Client: The target is a bacterial DUF4440 domain-containing protein.

Target sequence: MKKLLMVLLMLFITSSALYSQDDSDLKTKFNAMNKEFAQLMMADDFHGMIKWYADDIISMPSYQPMLRGIDELKKADEMHKQSGVKTTAFTLETTDVIDAGSYAIEIGTYTITMQIPGMDMPWTDNGKYMNVWESQDDGSYKMKVDTWNTDNNPWADMNKEEDHEKPVEKLETEDKK

Starting minibinder: SKEMRKELKQFLRFLKFLKKNLKNSDVSEKTNQTFSQVDSVASAIEKYLDDDDDDDDDEIAILLALARFVFQSFIFI

Folding the sequences together gives this model.
């Protein structure tokens, strides 16, 4: 009875320690990768970012059609470059990692600042993302699926404009009937 | 407001710049859809600004929201 209990305690302790260490290591790894990715994004260096992408990547951006494969990502990068928009600040922070063996699911938050040509004020945004990373034979990861979406409603100023106090205009329109 | 009208004019310049640049690129489904959206919003803003009426903050807010919505097609993460 004592021997069996000691073996069960050892198995439990070993399992708990291994699980805890793996999550911490992956989160640290993805946050280091995030710093490099952010620098490449601010430099408009799509060629430098290609190493992160699986050849058959599926990208699901907000308010846009799905993109499949490197060639479609390249066209999206070309549109971004042609816009003249510059990313002047970009942060990614991994908040959760799900280790699924051959895949790792990374969940995080982003902040971004962009300078739009001809505009006085920079545009800013924040939101969240989920990445599915595929483990490679050399222990590196390639992005197999991504999706991201803003926390911000692009129509938010219309809600503020609802307080124009124009109920009188609505009444006047009805009265003129 | 005057500040919102200034922002709207700046967005119109940006949308016109995009329209010119998108015409010079290879044709694709995404490029065609984005071009149509840029063209439609830029035309609506031009029509509003050509009317010398006093500012209508409700209409300016709608146009700004449309401009910002079209801009999201250029966010790359």
């Amino acid at each position: 009875m004592k021997k069996l209990l000691m073996v069960l305690l050892m198995l439990f302790i070993t399992s708990s320690a291994l699980y805890s260490q793996d999550d911490s290591d992956l989160k640290t790894k993805f946050n280091a990768m995030n710093k490099e990715f952010a620098q490449l994004m601010m430099a408009d260096d799509f060629h430098g970012m290609i190493k992160w992408y699986a050849d058959d990547i599926i990208s699901m951006p907000s308010y846009q059609p799905m993109l499949r494969g490197i060639d479609e990502l390249k066209k999206a990068d070309e549109m971004h470059k042609q816009s003249g928009v510059k990313t002047t600040a970009f942060t990614l922070e991994t908040t959760d990692v799900i280790d699924a063996g051959s895949y790792a699911i990374e969940i995080g938050t982003y902040t971004i600042t962009m300078q739009i040509p001809g505009m006085d004020m920079p545009w800013t945004d924040n939101g969240k993302y989920m990445n599915v990373w595929e483990s490679q034979d050399d222990g590196s990861y390639k992005m197999k699926v991504d999706t991201w979406n803003t926390d911000n409603n692009p129509w938010a100023d219309m809600n503020k404009e609802e307080d124009h106090e124009k109920p009188v205009e609505k009444l006047e329109t009805e009265d003129k009937k | 407001s005057k500040e919102m009208r200034k922002e709207l004019k700046q967005f119109l310049r940006f949308l016109k710049f995009l329209k010119k640049n998108l015409k010079n690129s290879d044709v694709s489904e995404k490029t065609n859809q984005t071009f149509s959206q840029v063209d439609s919003v830029a035309s609506a803003i031009e029509k509003y600004l050509d009317d010398d009426d006093d500012d209508d903050d409700d209409e300016i807010a709608i146009l700004l929201a449309l401009a910002r919505f079209v801009f999201q097609s250029f966010i790359f993460i």

Consultant: All structures and binding changes here are computed predictions, not measurements.

Client: Is predicted binding worse or better with the binder swap S28N?

Consultant: Better. In a binder loop, S28 has no consistent partner, while the longer asparagine just reaches target K75. So faint a contact hardly explains the gain. This design becomes the reference, which later swaps build on and are judged against.

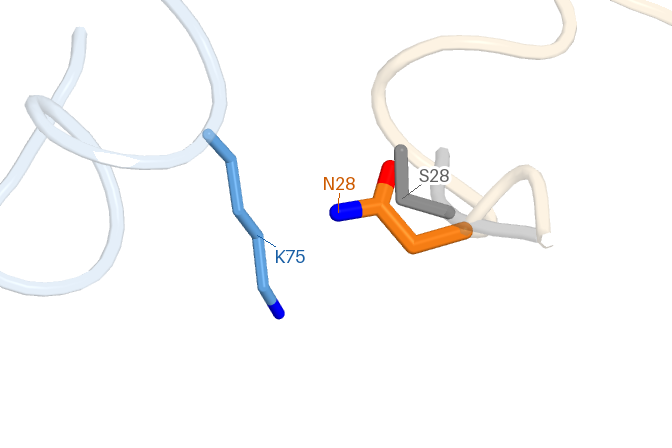
S28N beside target K75, with the old side chain gray, the new one orange and target residues blue. Throughout, dashed lines are the polar contacts of just the one model drawn; some don't hold up in repeat predictions, and the text doesn't count them.

Client: Is the N21S/F74N variant predicted to bind more strongly?

Consultant: No, it appears weaker, so the reference stays. Serine keeps position 21's hydrogen bond to the backbone of target Q82. In binder helix 3, F74 rests against target M79 and S83, whereas asparagine only grazes target Q64 and M79. A small polar group may suit that partly greasy surface poorly, though neither swap is tested alone.

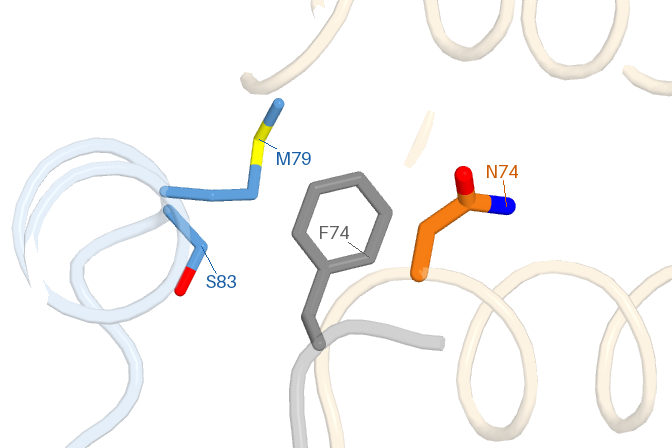
F74N with target M79 and S83.

Client: In the model, does N21H tighten or loosen the complex?

Consultant: Neither, and the reference stands. Histidine, in binder helix 1, gives up the hydrogen bond to target Q82 and merely brushes it, which suggests that bond is dispensable.

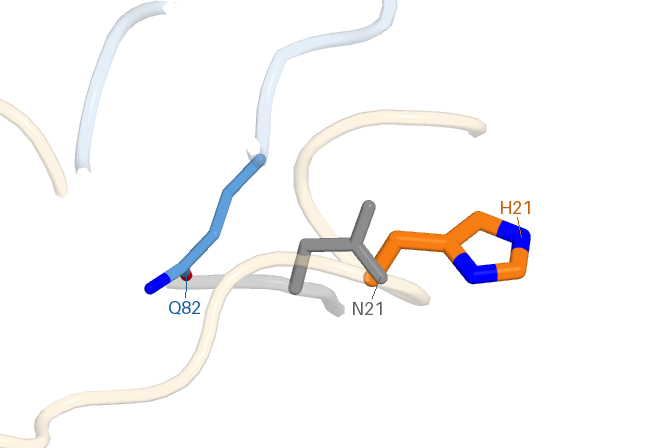
N21H with target Q82.

Client: Does A65G/S73M make the predicted association less stable?

Consultant: No, it becomes more stable, and both helix 3 swaps join the reference. Glycine loses most of alanine's contact with target W155, while binder I62 gains a backbone hydrogen bond to that tryptophan. S73's bond to the backbone of target Y63 gives way to one from M73's backbone to target Q64. The helix may settle more favorably, but neither swap can take the credit alone.

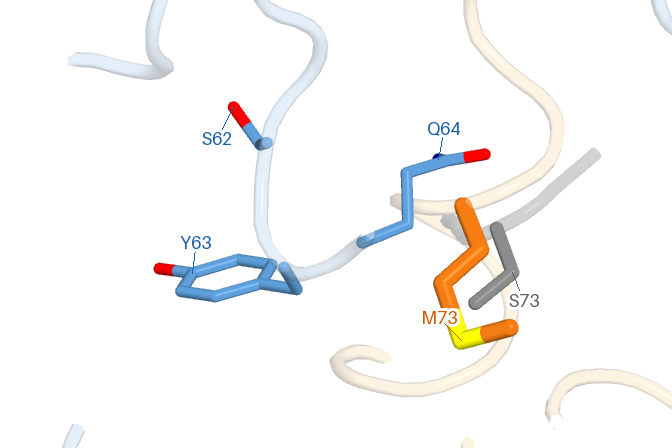
S73M with target S62, Y63 and Q64.

Client: Say we put F14D/D26P into the binder. Predicted gain, loss, or no real change?

Consultant: No real change, so neither is kept. F14 in helix 1 covers target V85, I116 and P117; aspartate instead meets target I116 and M119. Loop position 26 trades a glancing contact with target K75 for one with Q82. The binder shifts, bringing its L18 against target I116, which may offset losing the ring.

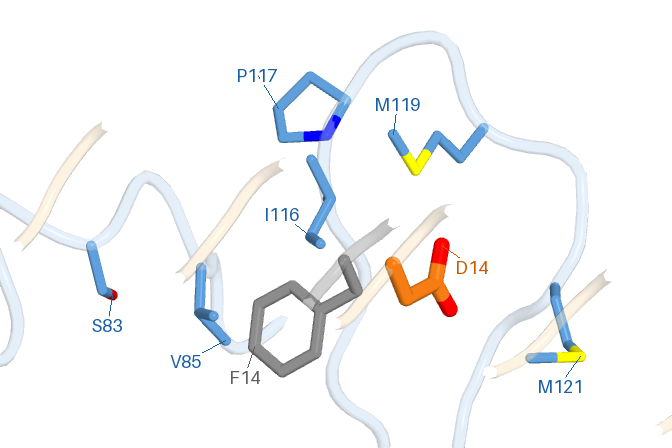
F14D with target S83, V85, I116, P117, M119 and M121.

Client: Is modelled binding worse or better with Q33R/I62F?

Consultant: Neither, so the reference holds. Arginine in helix 2 leans more fully on target P65 than glutamine does. Phenylalanine moves position 62's packing from target M158 to W155, retaining the backbone bond. The extra bulk brings no evident benefit.

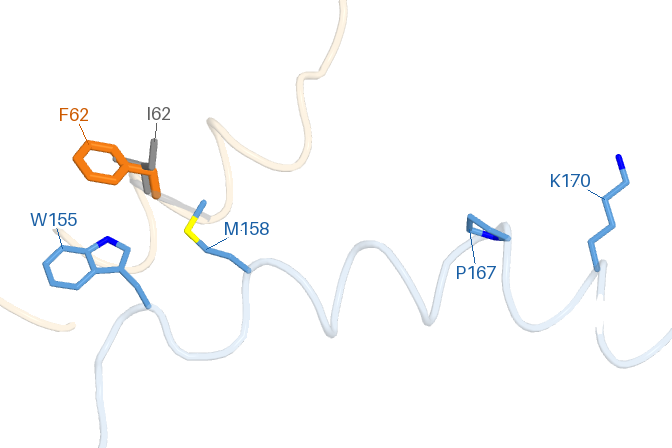
I62F with target W155, M158, P167 and K170.

Client: Is the F17Y/F74M variant predicted to bind more strongly?

Consultant: No, it appears comparable and is set aside. F17 in helix 1 lies against target S83 and P117, while tyrosine only skims target Q82 and S83. Binder M74 has no lasting contact at all. Lost packing alone therefore seems not to explain the round with F74N; polarity may matter more.

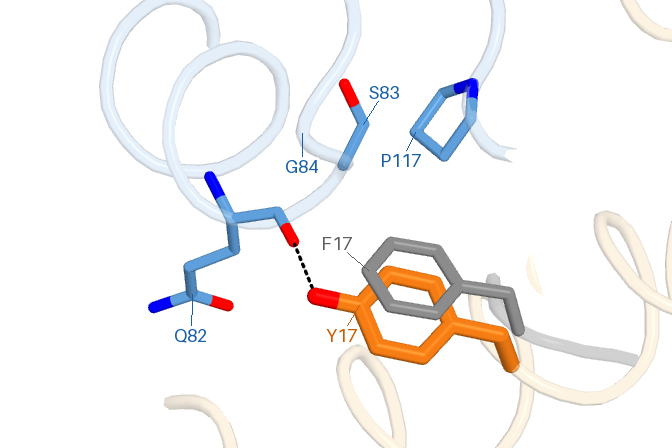
F17Y with target Q82, S83, G84 and P117.

Client: Does I62E/I77N tighten or loosen the computed complex?

Consultant: It loosens it, and both are dropped. Glutamate preserves position 62's contacts with target W155 and M158. The binder's terminal I77 nestles among target F90, Y110 and W148, but asparagine leaves them for fleeting contacts with target A76, D77 and H80. That aromatic pocket probably needs a hydrophobic occupant, although the new charge at 62 could also contribute.

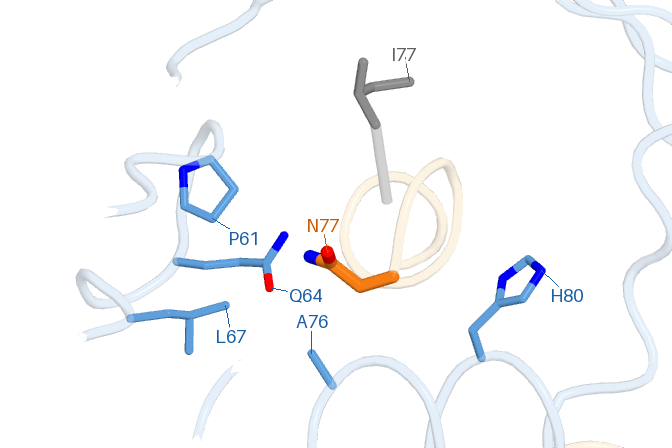
I77N, with the old binder overlaid on the new pose, near target P61, Q64, L67, A76 and H80.

Client: Does N21K/F69I make the modelled association less stable?

Consultant: No, more stable, and this becomes the reference. Lysine loses position 21's hydrogen bond to target Q82. In helix 3, isoleucine keeps F69's contacts with target Y63 and W155 and adds P154. A compact branched chain may fit better between those rings, but this round cannot separate the swaps.

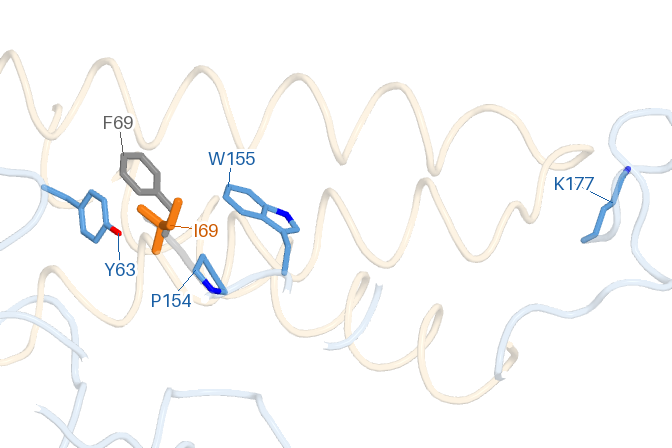
F69I with target Y63, P154, W155 and K177.

Client: Suppose we introduce I62L/F71I. Gain, loss, or no real change in expected binding?

Consultant: Gain, and both carry forward. Leucine keeps the backbone bond to target W155 but lets go of M158. At 71, also in helix 3, isoleucine holds target I116 and W123 while losing M119. Elsewhere, binder F11 reaches target W123 and binder R13 regains a hydrogen bond to the backbone of target G118. Perhaps the pair lets helix 1 sit better.

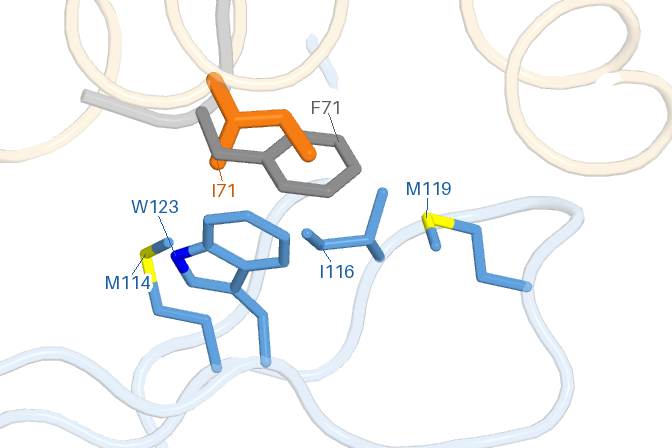
F71I with target M114, I116, M119 and W123.

Client: Is computed binding worse or better with R13T/S25Q?

Consultant: Neither, so the reference remains. The short threonine loses R13's bond to target G118, while glutamine in the binder loop extends onto target M79 and Q82, where serine scarcely reaches Q82. The effects may cancel, or both may be small.

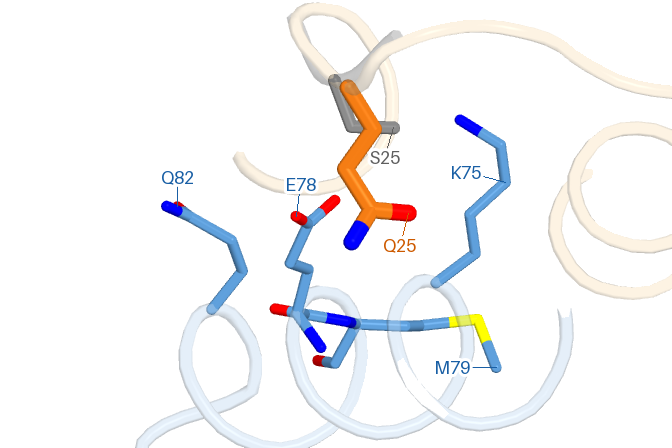
S25Q with target K75, E78, M79 and Q82.

Client: Is the E3A/M4K variant expected to bind more strongly?

Consultant: No, it looks comparable and is not adopted. Early in helix 1, position 3 has no stable target contact either way. M4 touches target E161, whereas lysine hovers near target D157 without forming a salt bridge.

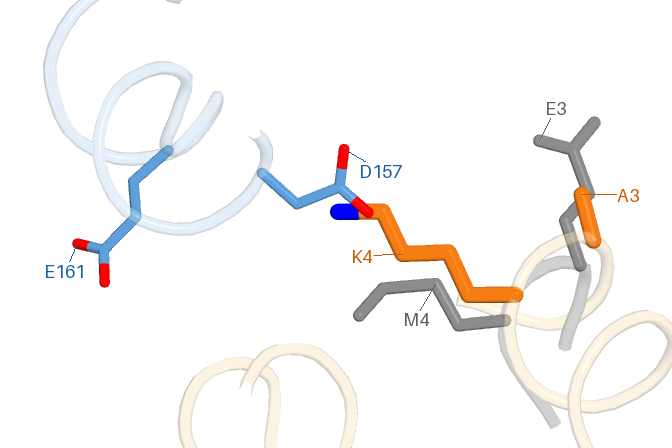
E3A/M4K with target D157 and E161.

Client: In the model, does K30L tighten or loosen the complex?

Consultant: Neither, so K30 stays. This helix 2 lysine contacts target P65, bonds to the backbone of target M66 and forms a salt bridge with target E72. Leucine instead lies against target A76 and M79, so hydrophobic packing may compensate for the polar links.

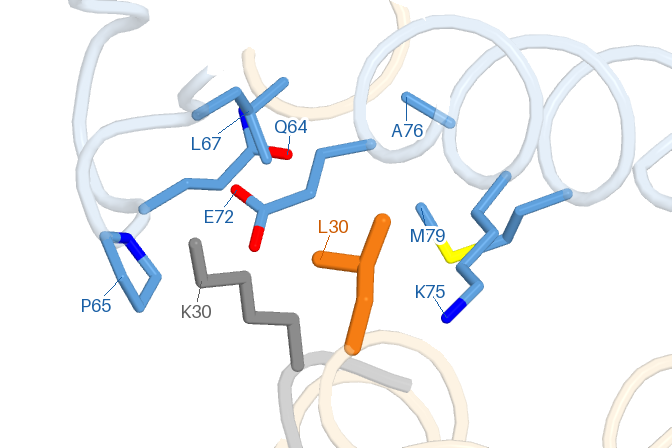
K30L with target Q64, P65, L67, E72, K75, A76 and M79.

Client: Does Q10E/A61N make the predicted association less stable?

Consultant: No, stability is about the same, and the reference is unchanged. Q10 in helix 1 hydrogen-bonds to target D120; glutamate loses that bonding and puts like charges together. In helix 3, N61 keeps alanine's contact with target M158 and adds a backbone bond to target W155.

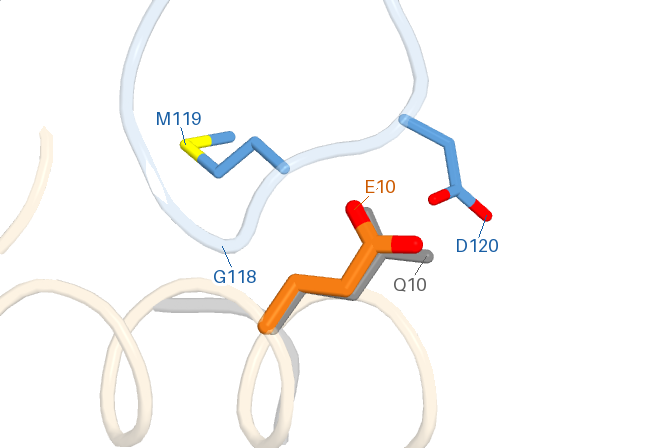
Q10E, from Q10E/A61N, with target G118, M119 and D120.

Client: Say we make Q10E alone. Predicted gain, loss, or no real change?

Consultant: No real change, and Q10 stays. Glutamate still rests on target M119 and D120, without the hydrogen bonds. So A61N is probably not masking a penalty in the previous round.

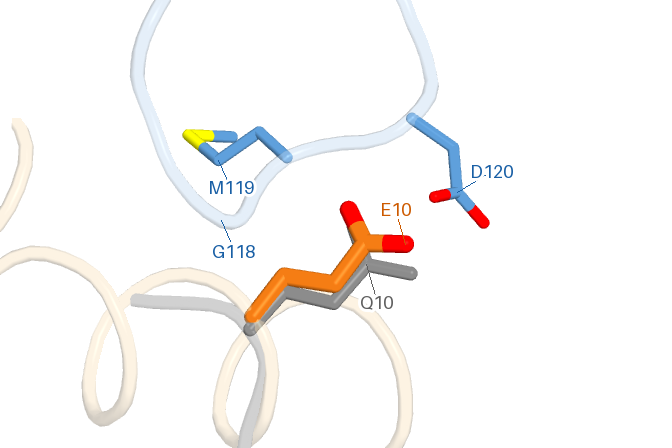
Q10E alone with target G118, M119 and D120.

Client: Is predicted binding worse or better with E3A/Q10E?

Consultant: Neither, and the pair is not kept. Binder position 3 again finds no partner, while E10 retains the bond to the backbone of target D120 despite their like charges. Water may screen the repulsion.

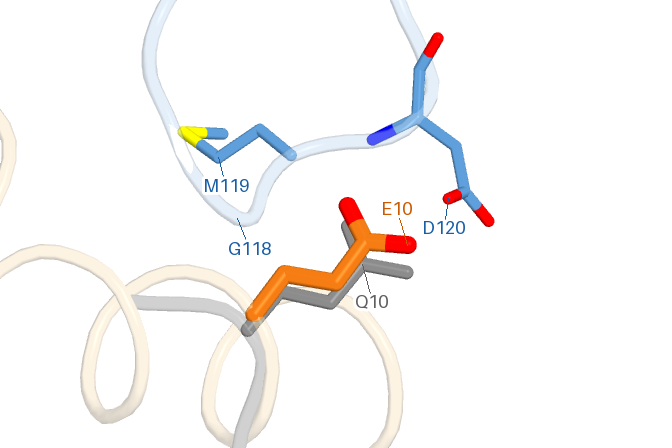
Q10E, from E3A/Q10E, with target G118, M119 and D120.

Client: Which design comes out best overall?

Consultant: The reference carrying N21K/S28N/I62L/A65G/F69I/F71I/S73M. It is predicted to bind far better than the start, and its interface is modelled with confidence.

Final sequence: SKEMRKELKQFLRFLKFLKKKLKNSDVNEKTNQTFSQVDSVASAIEKYLDDDDDDDDDEIALLLGLARIVIQMFIFI

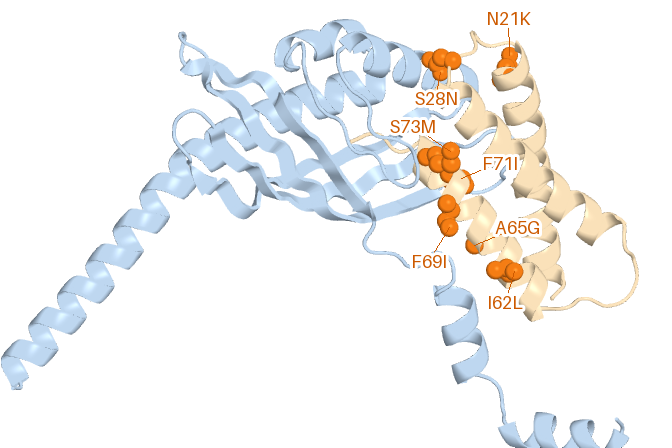
The final complex, with the target pale blue, the binder pale orange and side chains changed from the start as orange spheres.

Client: What does this target want from a binder?

Consultant: The predictions favor a largely hydrophobic helix 3 and tail. Binder I69 meets target Y63, P154 and W155; binder I71 meets target I116 and W123; binder F74 meets target M79, H80 and S83; and binder I77 fills the target's aromatic pocket around F90, Y110 and W148. Isoleucine replaces phenylalanine at 69 and 71 in improved designs, though always alongside another swap.

Polar links accompany this packing, from binder R68 to target D157 and binder Q72 to target D125, but no swap tests them. Binder positions 10, 13, 14, 17, 21 and 30 tolerate changes in chemistry, and position 62 keeps its backbone bond to target W155 with each replacement tried.

The predictions argue against small polar residues at binder positions 74 and 77, with the caution that both losses come from paired swaps. They favor phenylalanine or methionine at 74, and a hydrophobic side chain such as isoleucine at 77.